The target is a DUF2264 domain-containing protein from Klebsiella pneumoniae.

Target sequence: MYDGFIKEIFDNDESPLDRKCDSLFQYIMSAFLYYSGGDYTHVYYPGYPGSQGAKKNTMEGVSRFLPTIAAWRHFTNTNSFKSLDGNMIDISEVLHKSFIKGTNKTSPSYWGDIDGDSDHRICEAADLALALWISKDYVWVRYTITEKKQISDWFNQCLRYKVIDNNWLFFH

Starting minibinder sequence: MSLLREYVEERLKRVSEEDSSLFALLDLAEVVARMRYERKKSKNKEEVDEFFEELLKELRELLDEVIELFSGDGRRRSR

The predicted pose of the binder on its target:
Amino acid sequence: MYDGFIKEIFDNDESPLDRKCDSLFQYIMSAFLYYSGGDYTHVYYPGYPGSQGAKKNTMEGVSRFLPTIAAWRHFTNTNSFKSLDGNMIDISEVLHKSFIKGTNKTSPSYWGDIDGDSDHRICEAADLALALWISKDYVWVRYTITEKKQISDWFNQCLRYKVIDNNWLFFH
Amino acid sequence: MSLLREYVEERLKRVSEEDSSLFALLDLAEVVARMRYERKKSKNKEEVDEFFEELLKELRELLDEVIELFSGDGRRRSR
Repeated sequence: MYDGFIKEIFDNDESPLDRKCDSLFQYIMSAFLYYSGGDYTHVYYPGYPGSQGAKKNTMEGVSRFLPTIAAWRHFTNTNSFKSLDGNMIDISEVLHKSFIKGTNKTSPSYWGDIDGDSDHRICEAADLALALWISKDYVWVRYTITEKKQISDWFNQCLRYKVIDNNWLFFH
Repeated sequence: MSLLREYVEERLKRVSEEDSSLFALLDLAEVVARMRYERKKSKNKEEVDEFFEELLKELRELLDEVIELFSGDGRRRSR
């Protein structure tokens, strides 16, 4: 069903470029929402359980998606969209919830402590920091002082390792 | 315009180096969002549209692969 919709718009030479772009974002956002666990901290795309799943985790699916929707919201100045299921989605709320739930040590949605230079979550943290930086004027500013400290404490674990020393943009 | 060209070329290189078609599609969608913004501001929309034509070819290929990935997931296709 959704596959026919996106293909019909995207392959039609008469479709305006903006419509193709909007349908693309609608499709990928709908897929993210369909496969995510509700806190937007982990996503369970097809292909994770097998050998491919051993090299990728459900946190990486989120860290690779959030910069995309932050960029979309920022550059198009459009915060609301309708999913392919007909649900109205608030992009700022997706971003806001993901960061606060993923960095909360007492939450089952916690992304876990960073525990070494080889921890793949250092790369995920860099992508997440980019998403937060892009969205700072409508996500970061809404957190309380305590919430900002919680988020900063998680990201500061990553700053102790060489790989991401220059990814501290979200503290600006 | 040279800054936009440099940006697009850098991001397409990242996409070409990505092993996952889904993650490549997500990275390319980020580029698309930026280019829509730059097109709105551009004095030379024709040059921006040329970049979009290059992107459309890659987007179609990635989208086909991602659609096949999601189509194979029978556990969640009841909608």

All structures and outcomes described here are model predictions, not experimental measurements.

## Mutant 1: L69V and D73L

With L69V and D73L, predicted binding suffers. In helix 3 of the binder, L69 rests against target P46, which the shorter valine only grazes. Loop residue D73 hydrogen-bonds to target Y35, but leucine cannot, and it finds no lasting partner. Either loss could matter.

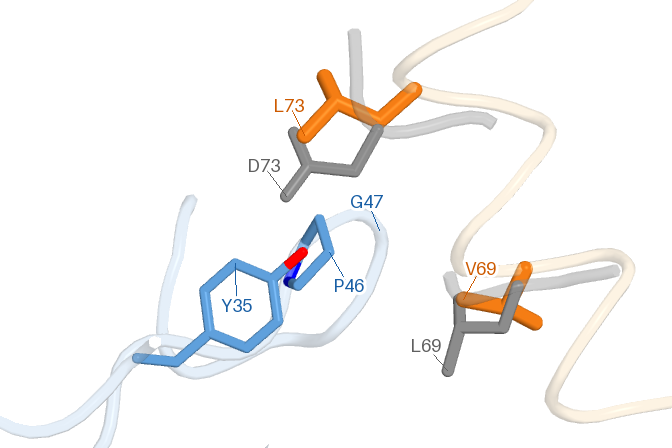
D73L and L69V near target Y35, P46 and G47, with old side chains gray, new ones orange and target residues blue. Dashes in these pictures mark polar contacts in a single prediction; the text counts only contacts that most of the models share.

## Mutant 2: L26R and D49Q

The model suggests that L26R with D49Q leaves affinity far lower than before. L26, in helix 2, nestles among target I28, R64 and F65, whereas arginine lies against Y45 instead. Position 49 skims target L17 either way, so the likelier cause is a positive charge at a largely hydrophobic site beside R64.

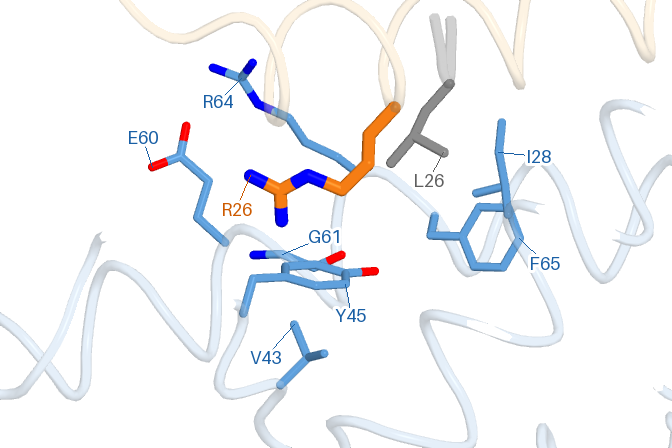
L26R with target I28, Y45, R64 and F65.

## Mutant 3: A29K

Where A29K is made, predicted affinity slips. The helix 2 alanine only brushes target I28 and T68, while lysine presses against L24, F25 and T68. The added contact probably fails to repay the cost of fitting a long, charged side chain into greasy surroundings.

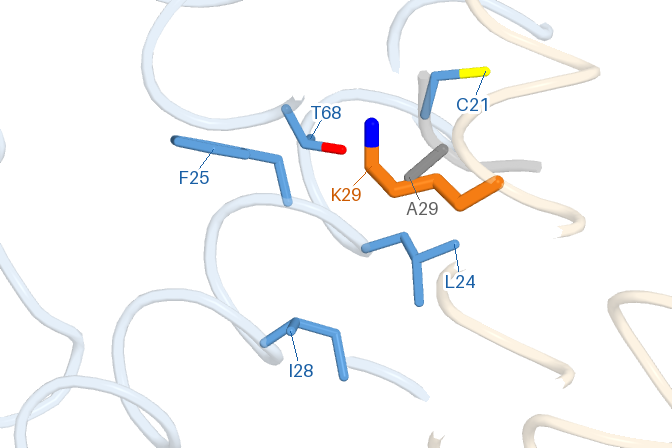
A29K with target L24, F25, I28 and T68.

## Mutant 4: L22F and R36M

With L22F and R36M, the modelled complex seems more loosely bound. Both sit in helix 2. Phenylalanine keeps the contact that L22 makes with target Y45. Methionine touches target C21 and W72 but gives up the arginine's salt bridges to D18 and D22, plausibly the greater cost, though the mutations are not separated.

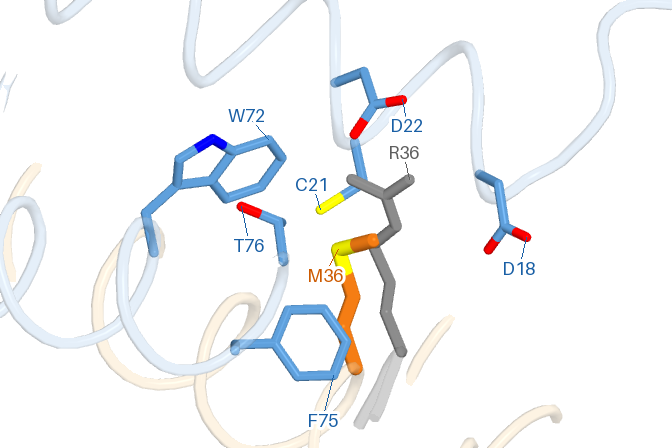
R36M with target D18, C21, D22 and W72.

## Mutant 5: R79M

On the matter of R79M, predicted binding improves. The binder's last residue makes only glancing contact with target Y2 as either arginine or methionine, so the contacts do not explain the gain. R79M is carried forward in the running best.

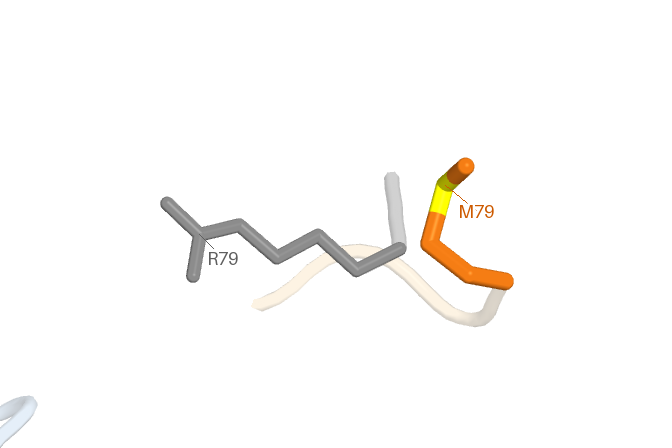
R79M, with the old binder laid onto the new pose and no target residue close enough to draw.

## Mutant 6: L26V and A29T

The model suggests that L26V with A29T leaves affinity below that of the running best. Valine keeps target F65 and picks up T68, but lets go of I28 and R64. Threonine fits against target L24, F25, I28, T68 and W72. Both residues branch close to the backbone, which suits a helix less well and may offset the new contacts.

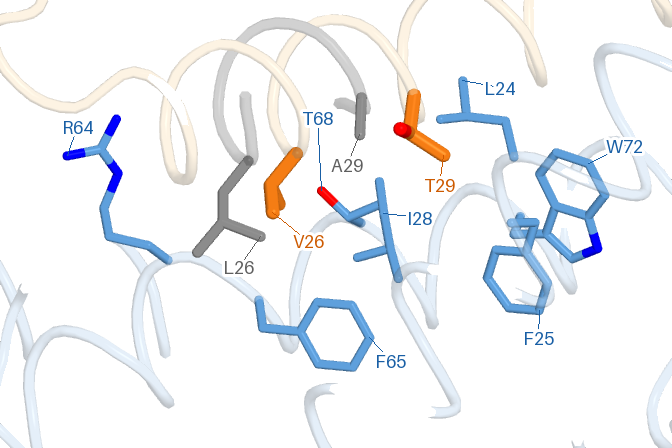
L26V and A29T with target L24, F25, I28, R64, F65, T68 and W72.

## Mutant 7: E18Q and R76V

Where E18Q and R76V are made, predicted affinity falls sharply. In the running best, loop residue E18 forms a salt bridge with target R64, and R76 in helix 4 forms one with target D3. Glutamine hardly reaches R64, and valine retains only the contact with target Y34. Losing both charge pairs may explain the drop, but their shares are unknown.

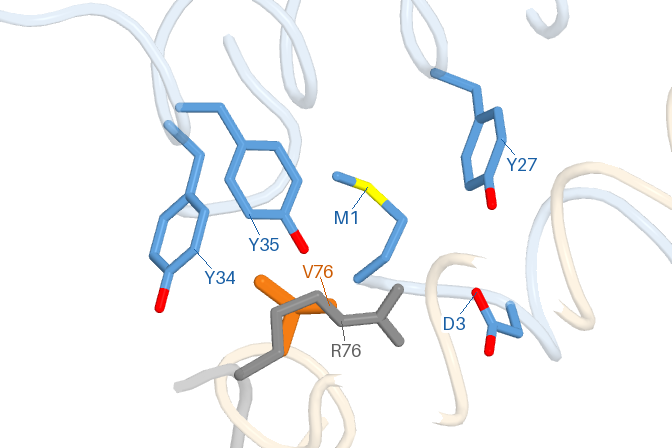
R76V with target D3, Y34 and Y35.

## Mutant 8: L26V

With L26V alone, the modelled complex seems less tightly bound. Valine again touches target F65 and T68 while losing I28 and R64. Hydrophobic character is apparently not enough here, and leucine's extra reach probably helps it fill the site.

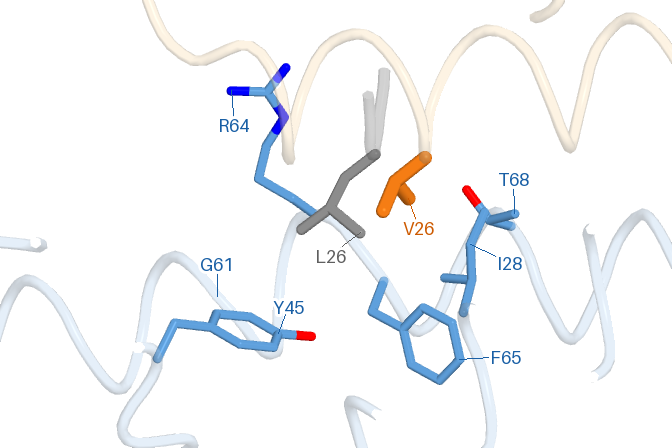
L26V with target I28, R64, F65 and T68.

## Mutant 9: L26V and R76F

On the matter of L26V with R76F, predicted binding suffers badly. Valine now holds only target F65. Phenylalanine spreads across target Y2, Y27, S30, A31, Y34 and Y35, but cannot form the salt bridge to D3. Since L26V alone costs less, R76F seems to add to the damage, suggesting that broad aromatic contact is no substitute for this charge pair.

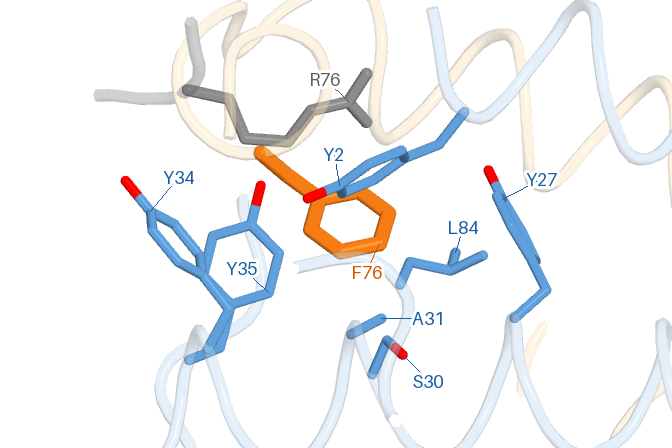
R76F with target Y2, Y27, S30, A31, Y34 and Y35.

## Mutant 10: A29T

The model suggests that A29T alone lowers affinity. Threonine firms up alanine's faint contacts with target L24, I28 and T68, yet elsewhere binder R11 loses its salt bridge to target D127. Taken with A29K, this suggests that a larger, more polar side chain here disturbs how the binder sits.

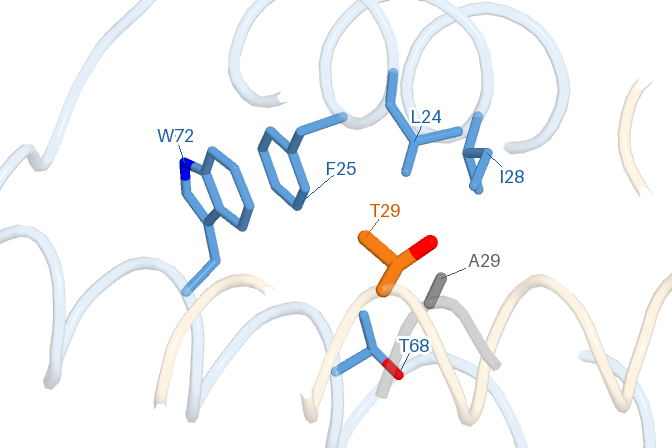
A29T with target L24, I28 and T68.

## Mutant 11: R77G

Where R77G is made, computed affinity declines. Neither residue keeps a stable contact with the target, so there is no direct explanation at this position. Glycine may loosen helix 4, which also carries R76.

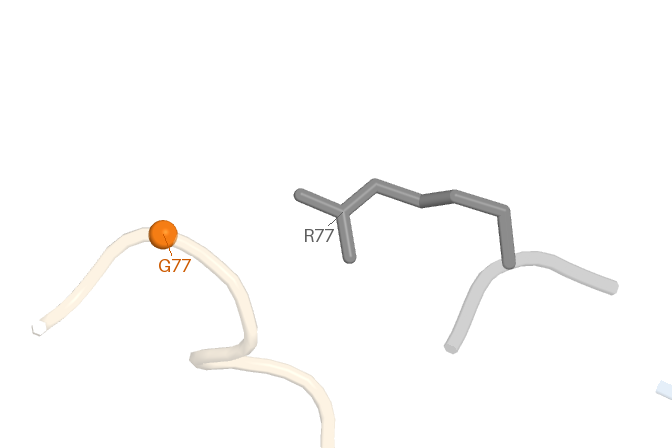
R77G, with the old binder laid onto the new pose and no target residue near enough to show.

## Mutant 12: Y37H

With Y37H, the predicted complex seems looser. In helix 2, tyrosine lies against target H74 and F75, while the smaller histidine keeps only F75. Binder L56 and R60 also lose contact with target F10. Histidine appears to give up surface without enough in return.

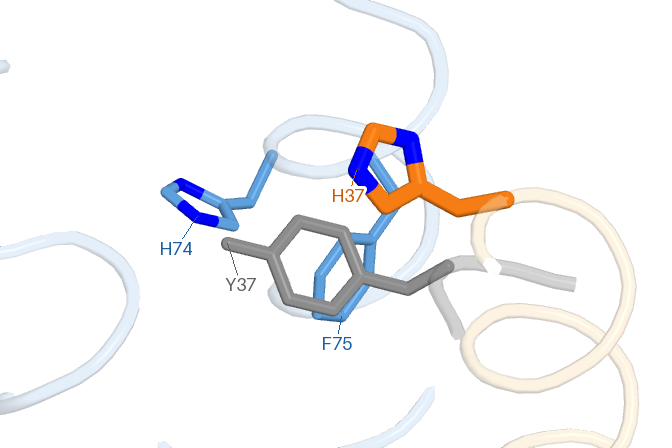
Y37H with target H74 and F75.

## Mutant 13: R36E and Y37A

On the matter of R36E with Y37A, predicted binding weakens. Glutamate puts a negative charge beside target D18, replacing the salt bridges to D18 and D22, although binder R39 now pairs with D18. Alanine keeps target F75 but loses H74. Repulsion is a plausible cause, but either mutation could contribute.

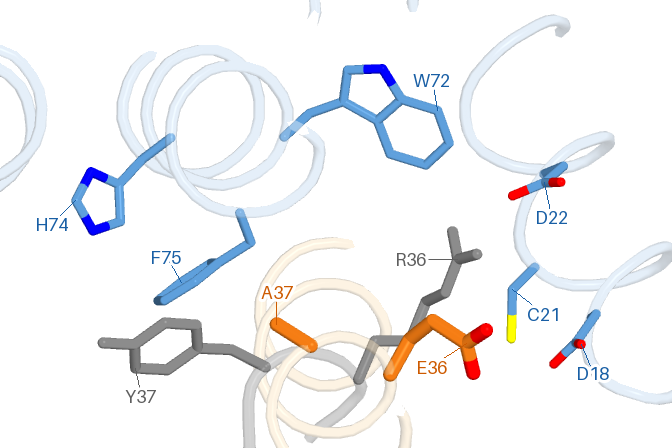
R36E and Y37A with target D18, D22, H74 and F75.

## Mutant 14: R36H

The model suggests that R36H leaves affinity lower than before. Histidine hydrogen-bonds to target D18 and stays against C21, but makes no salt bridge to D18 or D22. Like the methionine and glutamate results, this suggests that the acidic patch prefers a long, positively charged partner.

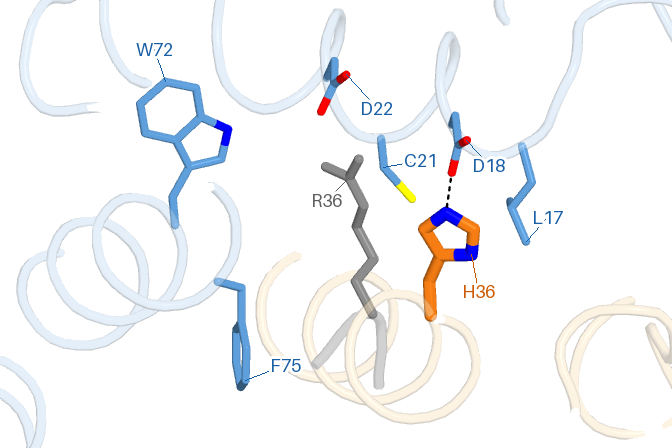
R36H with target D18, C21 and D22.

## Mutant 15: Y37N and E53R

Where Y37N and E53R are made, predicted affinity climbs. Asparagine gives up target H74 but stays against F75 and hydrogen-bonds to the backbone of A71 and F75. Nearby, binder K40 gains a hydrogen bond to that F75 backbone, and binder R34 settles against target A71 and I134.

Position 53, in helix 3, has no persistent target contact before or after. The new hydrogen bonds are an attractive explanation, but neither mutation is tested alone. Both join R79M in the running best.

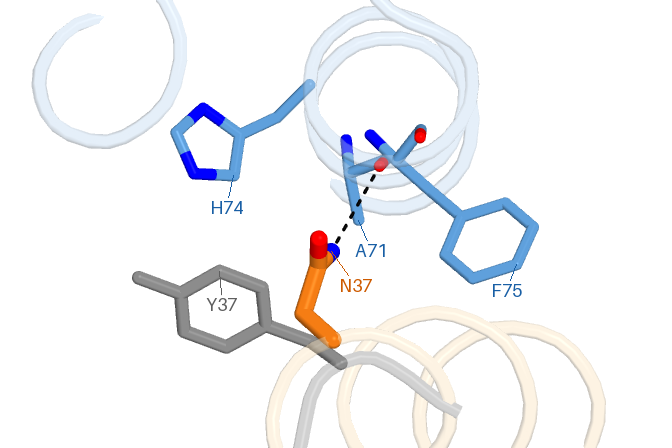
Y37N with target A71, H74 and F75.

## Mutant 16: D27Q

With D27Q, the modelled complex seems more weakly bound. D27, in helix 2, forms a salt bridge with target R64. Glutamine still lies against that arginine but has no charge to pair with it, which probably accounts for the loss.

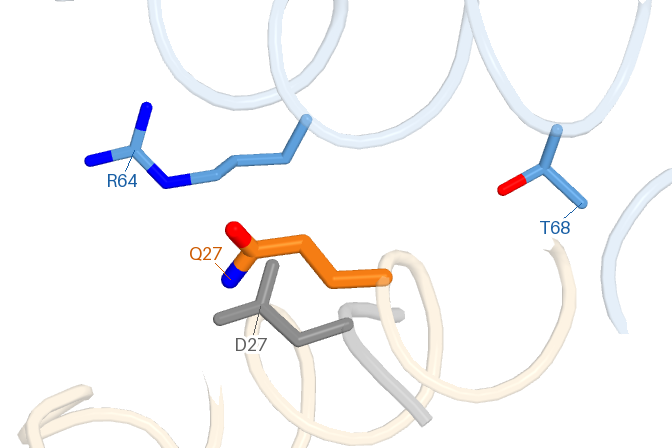
D27Q with target R64 and T68.

## What the target wants

The overall best is mutant 15, which carries Y37N, E53R and R79M and is predicted to bind far better than the starting design.

Final sequence: MSLLREYVEERLKRVSEEDSSLFALLDLAEVVARMRNERKKSKNKEEVDEFFRELLKELRELLDEVIELFSGDGRRRSM

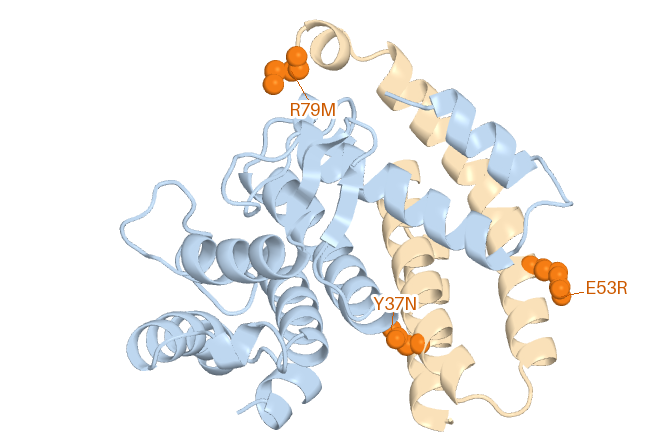
The final complex, with the target pale blue, the binder pale orange and side chains that differ from the start as orange spheres.

The predictions favor a hydrophobic core flanked by matched charges. Binder L26 suits the site at target R64 and F65, and neighboring position 29 does best as a small alanine. Binder F23 covers target G61 and R64, L56, L59 and L63 gather around target F10, and F70 sits among target Y27, Y35 and Y45, though none of these is tested by mutation.

Around this core, the predictions favor arginine at binder 36 for target D18 and D22, arginine at 76 for target D3, and acidic residues at 27 and probably 18 for target R64. Hydrogen bonding also seems useful, from binder N37 to the backbone of target A71 and F75 and from binder D73 to target Y35, although the evidence comes from paired mutations. The model prefers methionine to arginine at binder 79 for reasons the contacts leave open.

The changes to avoid, by these predictions, are shortening or charging position 26, placing lysine or threonine at 29, putting glycine at 77, and trading a salt bridge for more surface contact.